User: Which surface of the target does this antibody Fv cover? The target is a CARD domain-containing protein from Ovalentaria, possibly just one domain of it.

Target sequence: MNPFVKRVSEEILIQLLDDLETDGVFNLSEKRAILEGNQITANKARETIDAVRMKGQRACEMMIQRLHNIDPTLSKQLALSPAKGENTQFIKATFIAQLLLSLIQI

Starting binder: VH: EVQLVESGGGLVQPGGSLKLSCAASGFTSDSYYTNWVRQAPGKGLEWVARIASESFYYDTYYADSVKDRFTISRDDSKNTAYLQMNNLKTEDTAVYYCARERMRSPLSFYYWGQGTLVTVSS VL: QTVVTQEPSLTVSPGGTVTLTCGSSTGDVEGGNFANWVQQKPGQAPRGLIGSTDNRLSGTPARFSGSLLGGKAALTLSGVQPEDEAEYYCLLLGYPMDVFGGGTKLTVL

Computed backbone of the complex, before any changes:
Amino acid sequence: MNPFVKRVSEEILIQLLDDLETDGVFNLSEKRAILEGNQITANKARETIDAVRMKGQRACEMMIQRLHNIDPTLSKQLALSPAKGENTQFIKATFIAQLLLSLIQI
Amino acid sequence: EVQLVESGGGLVQPGGSLKLSCAASGFTSDSYYTNWVRQAPGKGLEWVARIASESFYYDTYYADSVKDRFTISRDDSKNTAYLQMNNLKTEDTAVYYCARERMRSPLSFYYWGQGTLVTVSS
Amino acid sequence: QTVVTQEPSLTVSPGGTVTLTCGSSTGDVEGGNFANWVQQKPGQAPRGLIGSTDNRLSGTPARFSGSLLGGKAALTLSGVQPEDEAEYYCLLLGYPMDVFGGGTKLTVL
């Protein structure tokens, strides 16, 4: 399971979707489709990731910046989650790149 | 009010190097991307590079045309960004502008400098 | 490689209305591209007008408005003034890098 999908609370996810609507990443209809079309928080989170990825790289970066502002602890945990001990020295990945890898990791 | 002043432009031979500076004054402490944008004589604007704030570990991004030759950096204690340009080519001849972009909505290129001319010629 | 396309030139009479468009080779322009509009007059540095599709920057006259129209970013000038004669660049973010259009030269006559 994707670490974001596993760890995000519904409250954080709703705030994230509100922020992304304010940013123009989603319109109101798209936000509602995610929230009302899914009963389980994990499914809302999966659909959020998938929809943001389809919006392009800057939308993904905006999601990461908003998540870091809303829940910096979760944001840092996600940035460190895909770092396996043996492989971390090959990935002096930037904070944004580490979070992108965490969001797409299955 | 924020002012951006570029410096370090000049005449250089192909294969040479220059380091540009973008000094900011009158700024807020808000996080900004700092961008370099260039304009060849008689041509349009071309995005060159971007660097994020300390909060995002100074992540850097480059246009393909300059990747591996140019390095963007920043020194927050001096409120200054830099563009190290190596292995310069005649096609790098341009006015180089710095522009600050807020890292929050609205994503806007709010502040532009007046530019510094780089001429790469034999 | 992504190409961002703008009309090369447009002409409008003083007091008239004109719409500049900004399209992408990879598909529709959406809010997630955070379209910016930048004005440049001859011999001058660029000046930001609009960010994130429709947000007027400080000092941008109200006659400038941004929108999405028919899968493109659009800049509409209503009640055009002679001082609006300039080149207007669209900047689309995230393809996967940031990409300027070729610019539209607006002539007011």

Expert: It covers a mostly helical surface from target Lys55 to around Gln65, along with the neighbouring Asp23, Gly24 and Val25. Target Arg58 sits between the binder's heavy chain (HC) and light chain (LC), forming salt bridges with HC Glu101 and LC Asp98. Numbering is sequential along each chain and follows no antibody scheme.

The structures and the effect of each mutation are computed, not measured. Each round starts from the best design so far, called the template, and is compared with it.

User: Pick the word for binding with HC Met103Thr: stronger or weaker?

Expert: Neither; it is predicted to be about equal. Methionine at this CDR-H3 position only grazes target Gln65, and the smaller, polar threonine does the same, although the binder shifts. With so little contact, there may be little to gain or lose. The template keeps methionine.

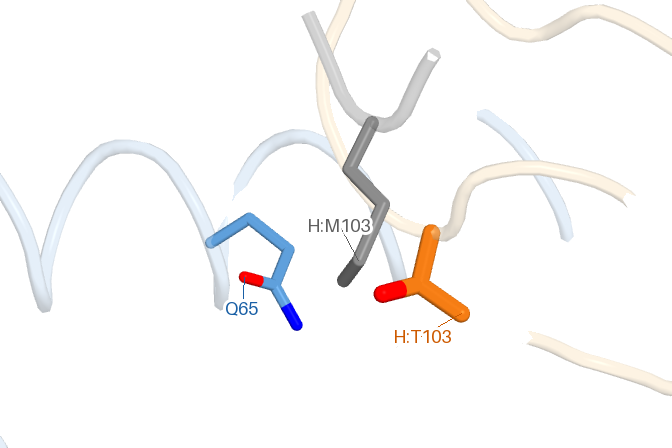
HC Met103Thr is shown by target Gln65, with the old side chain gray, the new one orange and target residues blue. Here and below, any dashes link polar atoms that lie close in one sampled model; the text follows the consensus of the predictions, so the two can differ.

User: Does HC Arg50Gln improve complementarity with the target?

Expert: No, predicted binding worsens. This CDR-H2 arginine forms a salt bridge with target Glu61 and rests against target Arg58 despite their like charges. The variant cannot be placed reliably, but neutral glutamine cannot form that bridge, which may outweigh any relief from repulsion. Arginine stays.

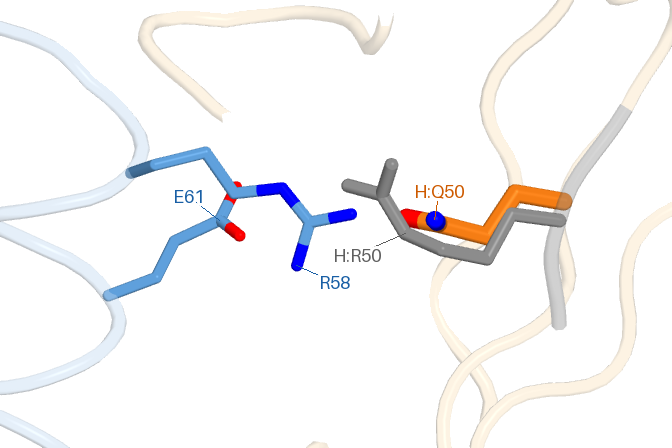
HC Arg50Gln is overlaid on the template's pose, beside target Arg58 and Glu61.

User: Say whether HC Arg50Tyr with HC Phe56Tyr raises binding.

Expert: It doesn't; the pair lowers predicted binding and is dropped. The charge that pairs with target Glu61 is removed again, while a hydroxyl is added to a CDR-H2 ring lying against target Ile64, Gln65 and Phe95. Either could be costly, and the new contacts are too uncertain to tell.

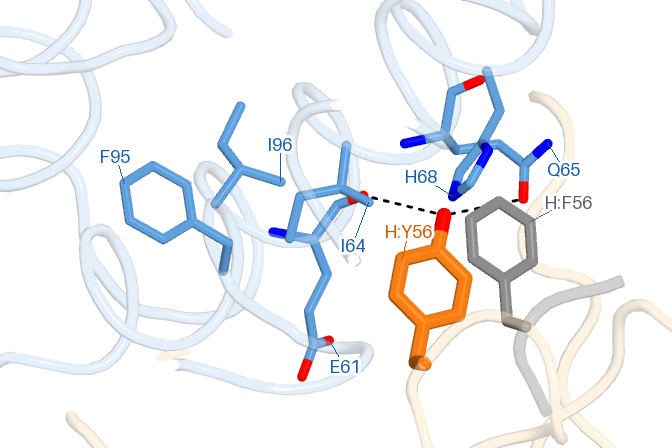
HC Phe56Tyr is shown among target Glu61, Ile64, Gln65, His68, Phe95 and Ile96.

User: Tell me if LC Leu93Ile compromises binding.

Expert: Yes, modelled binding is compromised, so leucine stays. From CDR-L3 it presses against target Arg58. Isoleucine is similarly hydrophobic but branches closer to the backbone, so shape may matter here, though there is no dependable structure of the variant to confirm it.

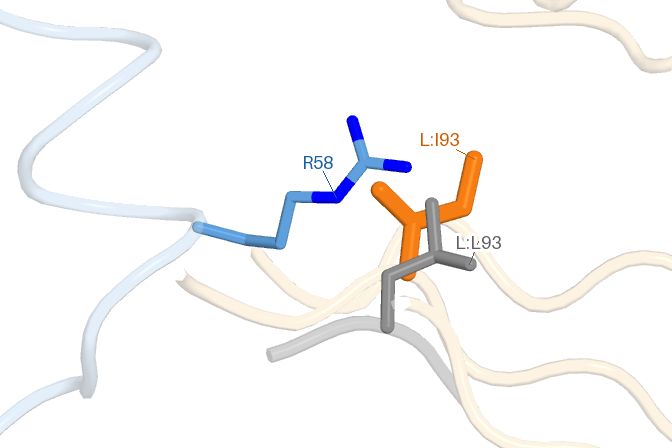
LC Leu93Ile is overlaid on the template's pose, next to target Arg58.

User: Could LC Gly32Tyr with LC Gly94Tyr give the target a stronger partner than the template?

Expert: No, a weaker one is predicted. LC Gly32 in CDR-L1 makes a backbone-to-backbone hydrogen bond with target Gly24, and LC Gly94 in CDR-L3 skims target Gln57 and Arg58. Large rings might crowd these spots or reshape the loops. The variant's placement is unresolved, and neither mutation can be blamed alone. Both glycines remain.

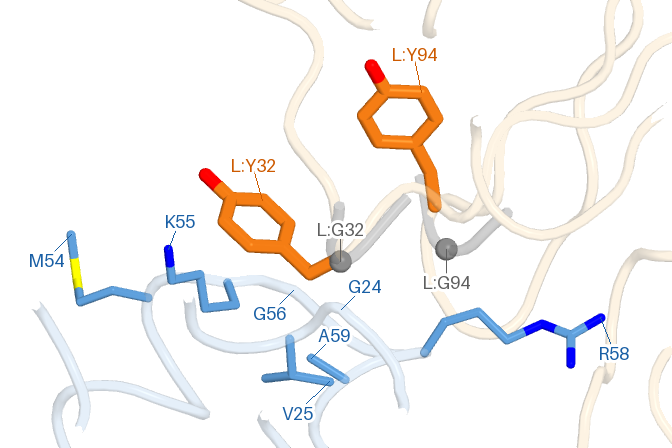
LC Gly32Tyr and LC Gly94Tyr are overlaid on the template's pose, near target Gly24, Val25, Lys55 and Arg58.

User: Gain, loss or no change from LC Leu93Glu?

Expert: A predicted loss. Glutamate might seem a natural partner for target Arg58, but no trustworthy arrangement emerges. Since isoleucine also falls short, the position probably depends on how leucine fits against the arginine. The template is unchanged.

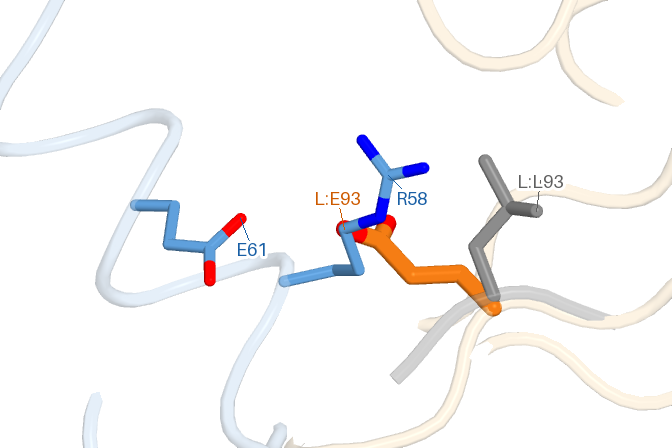
LC Leu93Glu is overlaid on the template's pose, with target Arg58 and Glu61.

User: Stronger or weaker with LC Phe34Arg?

Expert: Weaker, by prediction. This CDR-L1 ring lies against target Asp23, Val25, Arg58 and Met62. Where the replacement settles is unclear, but it plausibly sacrifices broad nonpolar contact while bringing positive charge near target Arg58. Phenylalanine is retained.

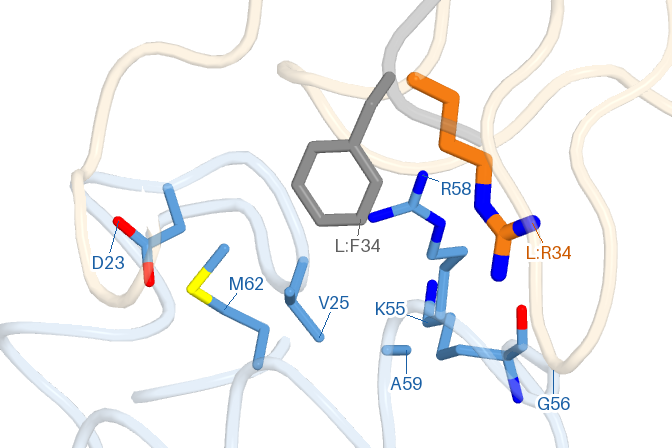
LC Phe34Arg is overlaid on the template's pose, among target Asp23, Val25, Arg58 and Met62.

User: Does HC Ser105Glu improve the fit at the interface?

Expert: No, computed binding worsens, and the mutation is dropped. This CDR-H3 serine sits against target Asp23. In the present template, the long acidic side chain may be hard to accommodate there, although its contacts cannot be established.

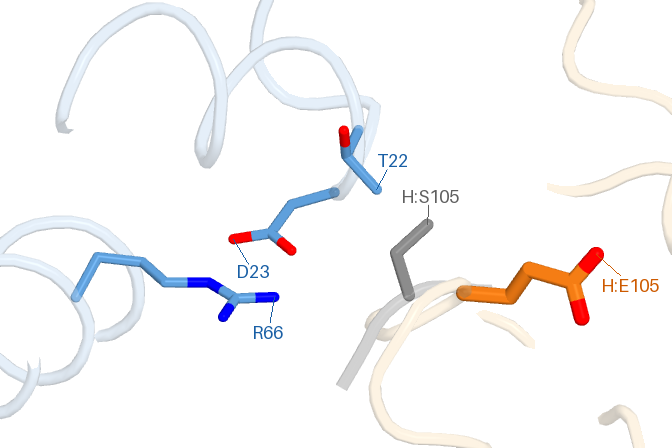
HC Ser105Glu is shown with target Thr22, Asp23 and Arg66.

User: Say whether HC Asp59Leu plus LC Asp98Val raises binding.

Expert: It doesn't; binding is expected to fall. HC Asp59 in CDR-H2 only brushes target Thr94, Phe95 and Ile96, whereas LC Asp98 in CDR-L3 forms a salt bridge with target Arg58. Losing that bridge is a plausible cost, but the mutations come together and the variant's geometry is uncertain. Both aspartates stay.

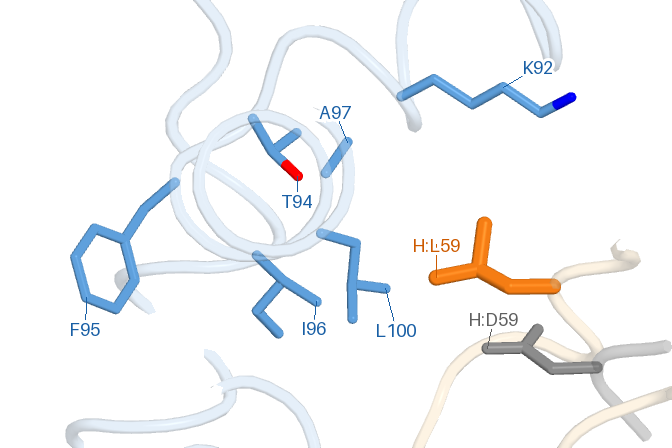
HC Asp59Leu is shown near target Thr94, Phe95 and Ile96.

User: Tell me if HC Ser105Gly compromises binding.

Expert: Yes, predicted binding suffers. Glycine removes the side chain that meets target Asp23 and may loosen the loop, though the complex is too poorly defined to show this. The template keeps serine over both glycine and glutamate.

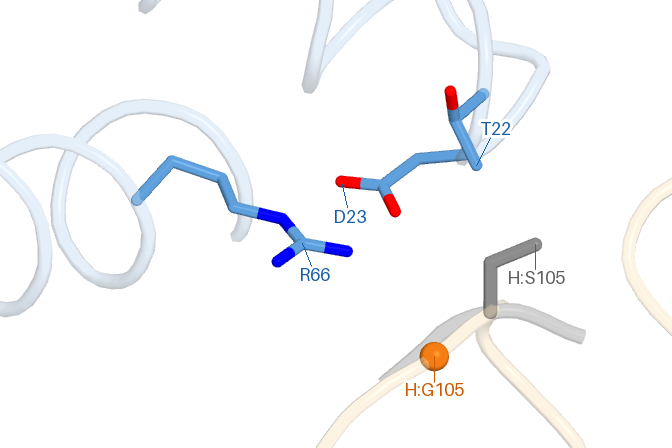
HC Ser105Gly is shown with target Thr22, Asp23 and Arg66.

User: Does LC Asn55Lys give the target a stronger partner than the template?

Expert: Yes, a stronger partner is predicted. The CDR-L2 asparagine has no consistent target contact, while lysine donates a hydrogen bond to the backbone of target Thr22, probably thanks to its longer reach.

Elsewhere, HC Met103 gains contact with target Glu61, HC Phe56 loses its packing against target Gln65, and LC Gly32 loses its hydrogen bond to target Gly24. This variant becomes the template.

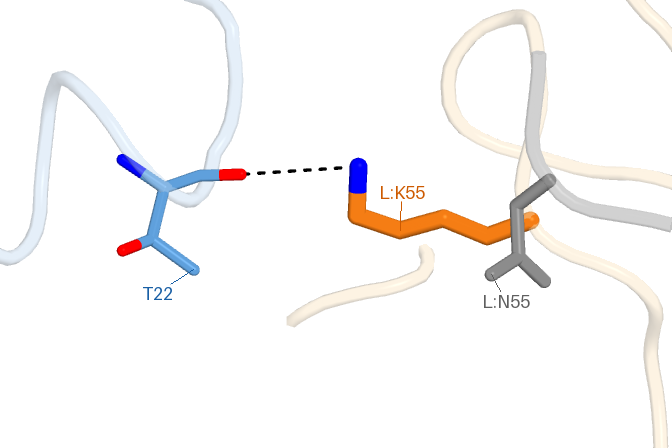
LC Asn55Lys is shown beside target Thr22.

User: Gain, loss or no change from HC Ser55Leu?

Expert: A large predicted gain. Serine at this CDR-H2 position makes no lasting contact, but leucine nestles against target Ile64, Gln65 and His68. Its larger nonpolar side chain likely covers helix surface that serine leaves open.

The binder also shifts. HC Ser31 gains a hydrogen bond to target Gln65, and HC Ser105 gains one to the backbone of target Thr22. Packing is lost between HC Tyr61 and target Gln57, HC Met103 and target Glu61, and HC Leu107 and target Arg58. The mutation is carried forward.

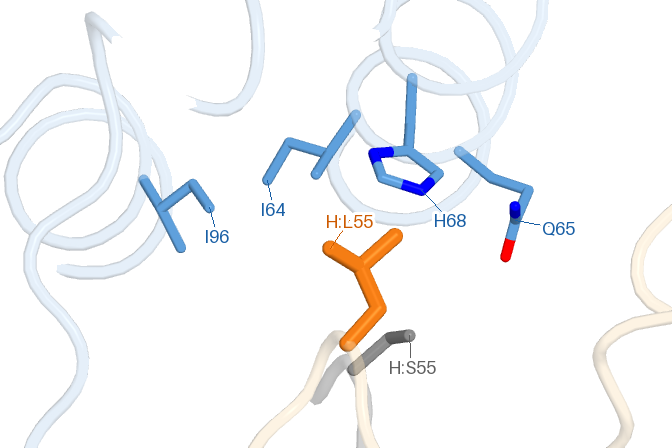
HC Ser55Leu is shown with target Ile64, Gln65, His68 and Ile96.

User: Pick the word for HC Arg104Leu with HC Ser105Asp: stronger or weaker?

Expert: Stronger, as modelled. In CDR-H3, HC Arg104 hardly reaches target Met62, whereas leucine lies along target Gln65, Arg66 and Asn69. HC Asp105 trades serine's contacts with target Thr22 and Asp23 for a salt bridge with target Arg66, while sitting near the like charge of target Asp23. The hydrogen bond from LC Lys55 to target Thr22 is re-established, and that from HC Ser31 to target Gln65 disappears.

The new packing and bridge may outweigh the repulsion, but neither mutation earns the credit alone. Both enter the template. The earlier glutamate result evidently does not exclude a shorter acid in a changed setting.

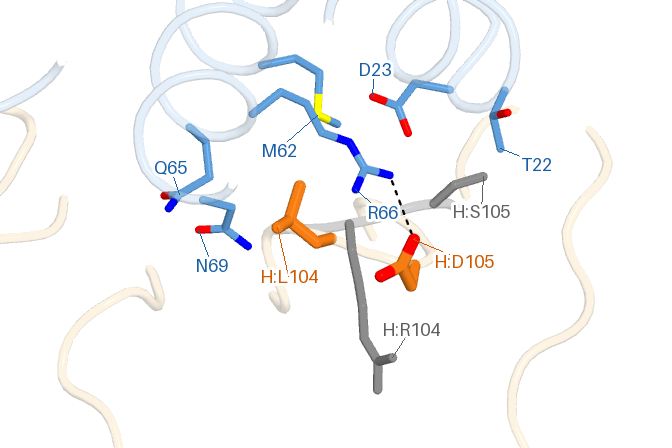
HC Arg104Leu and HC Ser105Asp are shown with target Thr22, Asp23, Met62, Gln65, Arg66 and Asn69.

User: Does HC Tyr57Trp improve complementarity?

Expert: No, predicted binding is essentially unchanged. The CDR-H2 tyrosine rests on target Ile96, and the larger tryptophan also reaches target Lys92 and Ala97. Touching more surface brings no clear benefit here, for reasons the contacts do not reveal. Tyrosine stays.

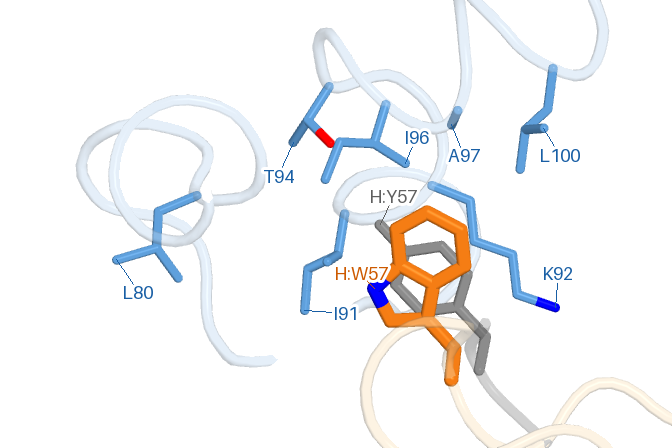
HC Tyr57Trp is shown near target Lys92, Ile96, Ala97 and Leu100.

User: Say whether LC Gly94Glu raises binding.

Expert: It doesn't; predicted binding drops sharply. Glycine lightly touches target Arg58, and glutamate finds no stable partner. Farther away, HC Asp105 loses its salt bridge with target Arg66 and its proximity to target Asp23, while HC Leu104 leaves target Asn69.

HC Tyr33 and HC Met103 gain packing against target Arg58, and HC Ser31 regains its bond to target Gln65, but these do not compensate. A side chain here may disturb CDR-L3 and, indirectly, the wider interface. Glycine is kept.

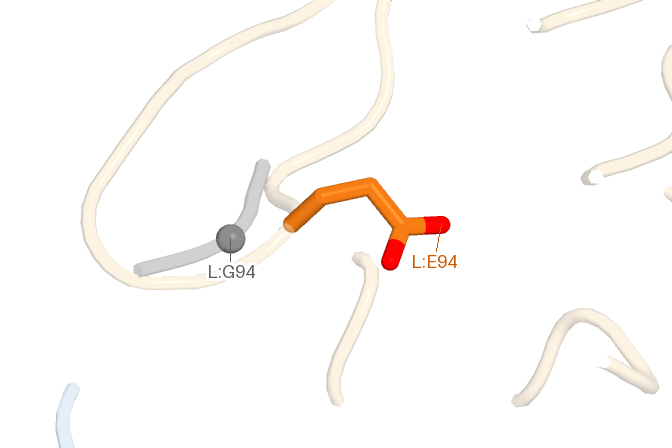
LC Gly94Glu is shown with the template overlaid on the variant's pose and no target residue close enough to draw.

User: Tell me if LC Asp54Ser compromises binding.

Expert: No, predicted binding is intact, at about the same level. Neither residue at this CDR-L2 position engages the target consistently, which may explain the tolerance. HC Phe56 picks up contact with target Leu100 without clear benefit, so the template keeps aspartate.

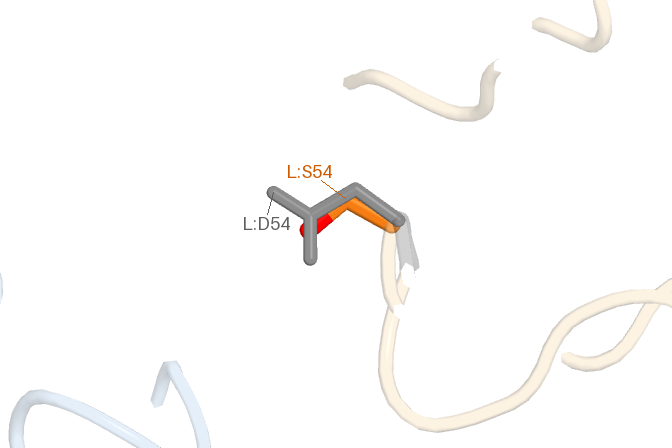
LC Asp54Ser is shown with no target residue near enough to draw.

User: Which design is best overall?

Expert: The one carrying LC Asn55Lys, HC Ser55Leu, HC Arg104Leu and HC Ser105Asp. It is predicted to bind far better than the starting design, with moderate confidence in the modelled interface.

Final binder: VH: EVQLVESGGGLVQPGGSLKLSCAASGFTSDSYYTNWVRQAPGKGLEWVARIASELFYYDTYYADSVKDRFTISRDDSKNTAYLQMNNLKTEDTAVYYCARERMLDPLSFYYWGQGTLVTVSS VL: QTVVTQEPSLTVSPGGTVTLTCGSSTGDVEGGNFANWVQQKPGQAPRGLIGSTDKRLSGTPARFSGSLLGGKAALTLSGVQPEDEAEYYCLLLGYPMDVFGGGTKLTVL

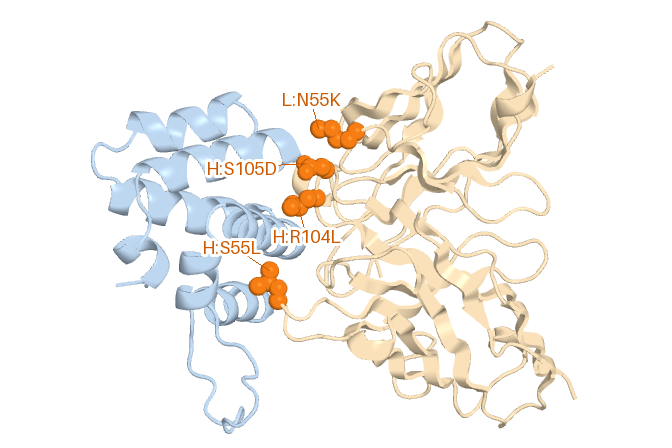
The whole final complex is shown with the target pale blue, the binder pale orange and side chains that differ from the start as orange spheres.

User: What does this target want from a binder?

Expert: The predictions favor surrounding target Arg58 with both acids and well-fitted nonpolar groups. HC Glu101 and LC Asp98 supply the salt bridges, while LC Leu93 and LC Phe34 supply the packing, with that ring also covering target Val25 and Met62.

They also favor extending hydrophobic contact along the target helix, most clearly with HC Leu55 against target Ile64, Gln65 and His68. As a pair, HC Leu104 and HC Asp105 add packing and an opposite charge around target Arg66. A long hydrogen-bond donor, LC Lys55, reaches the backbone of target Thr22.

They argue against isoleucine or glutamate in place of LC Leu93, arginine in place of LC Phe34, and especially glutamate in place of LC Gly94. In the starting design, they also disfavor glutamine for HC Arg50 and glycine or glutamate for HC Ser105. A nearby opposite charge is not enough to justify a mutation: the favored approach preserves the fit around target Arg58 and adds contacts from positions that previously made few.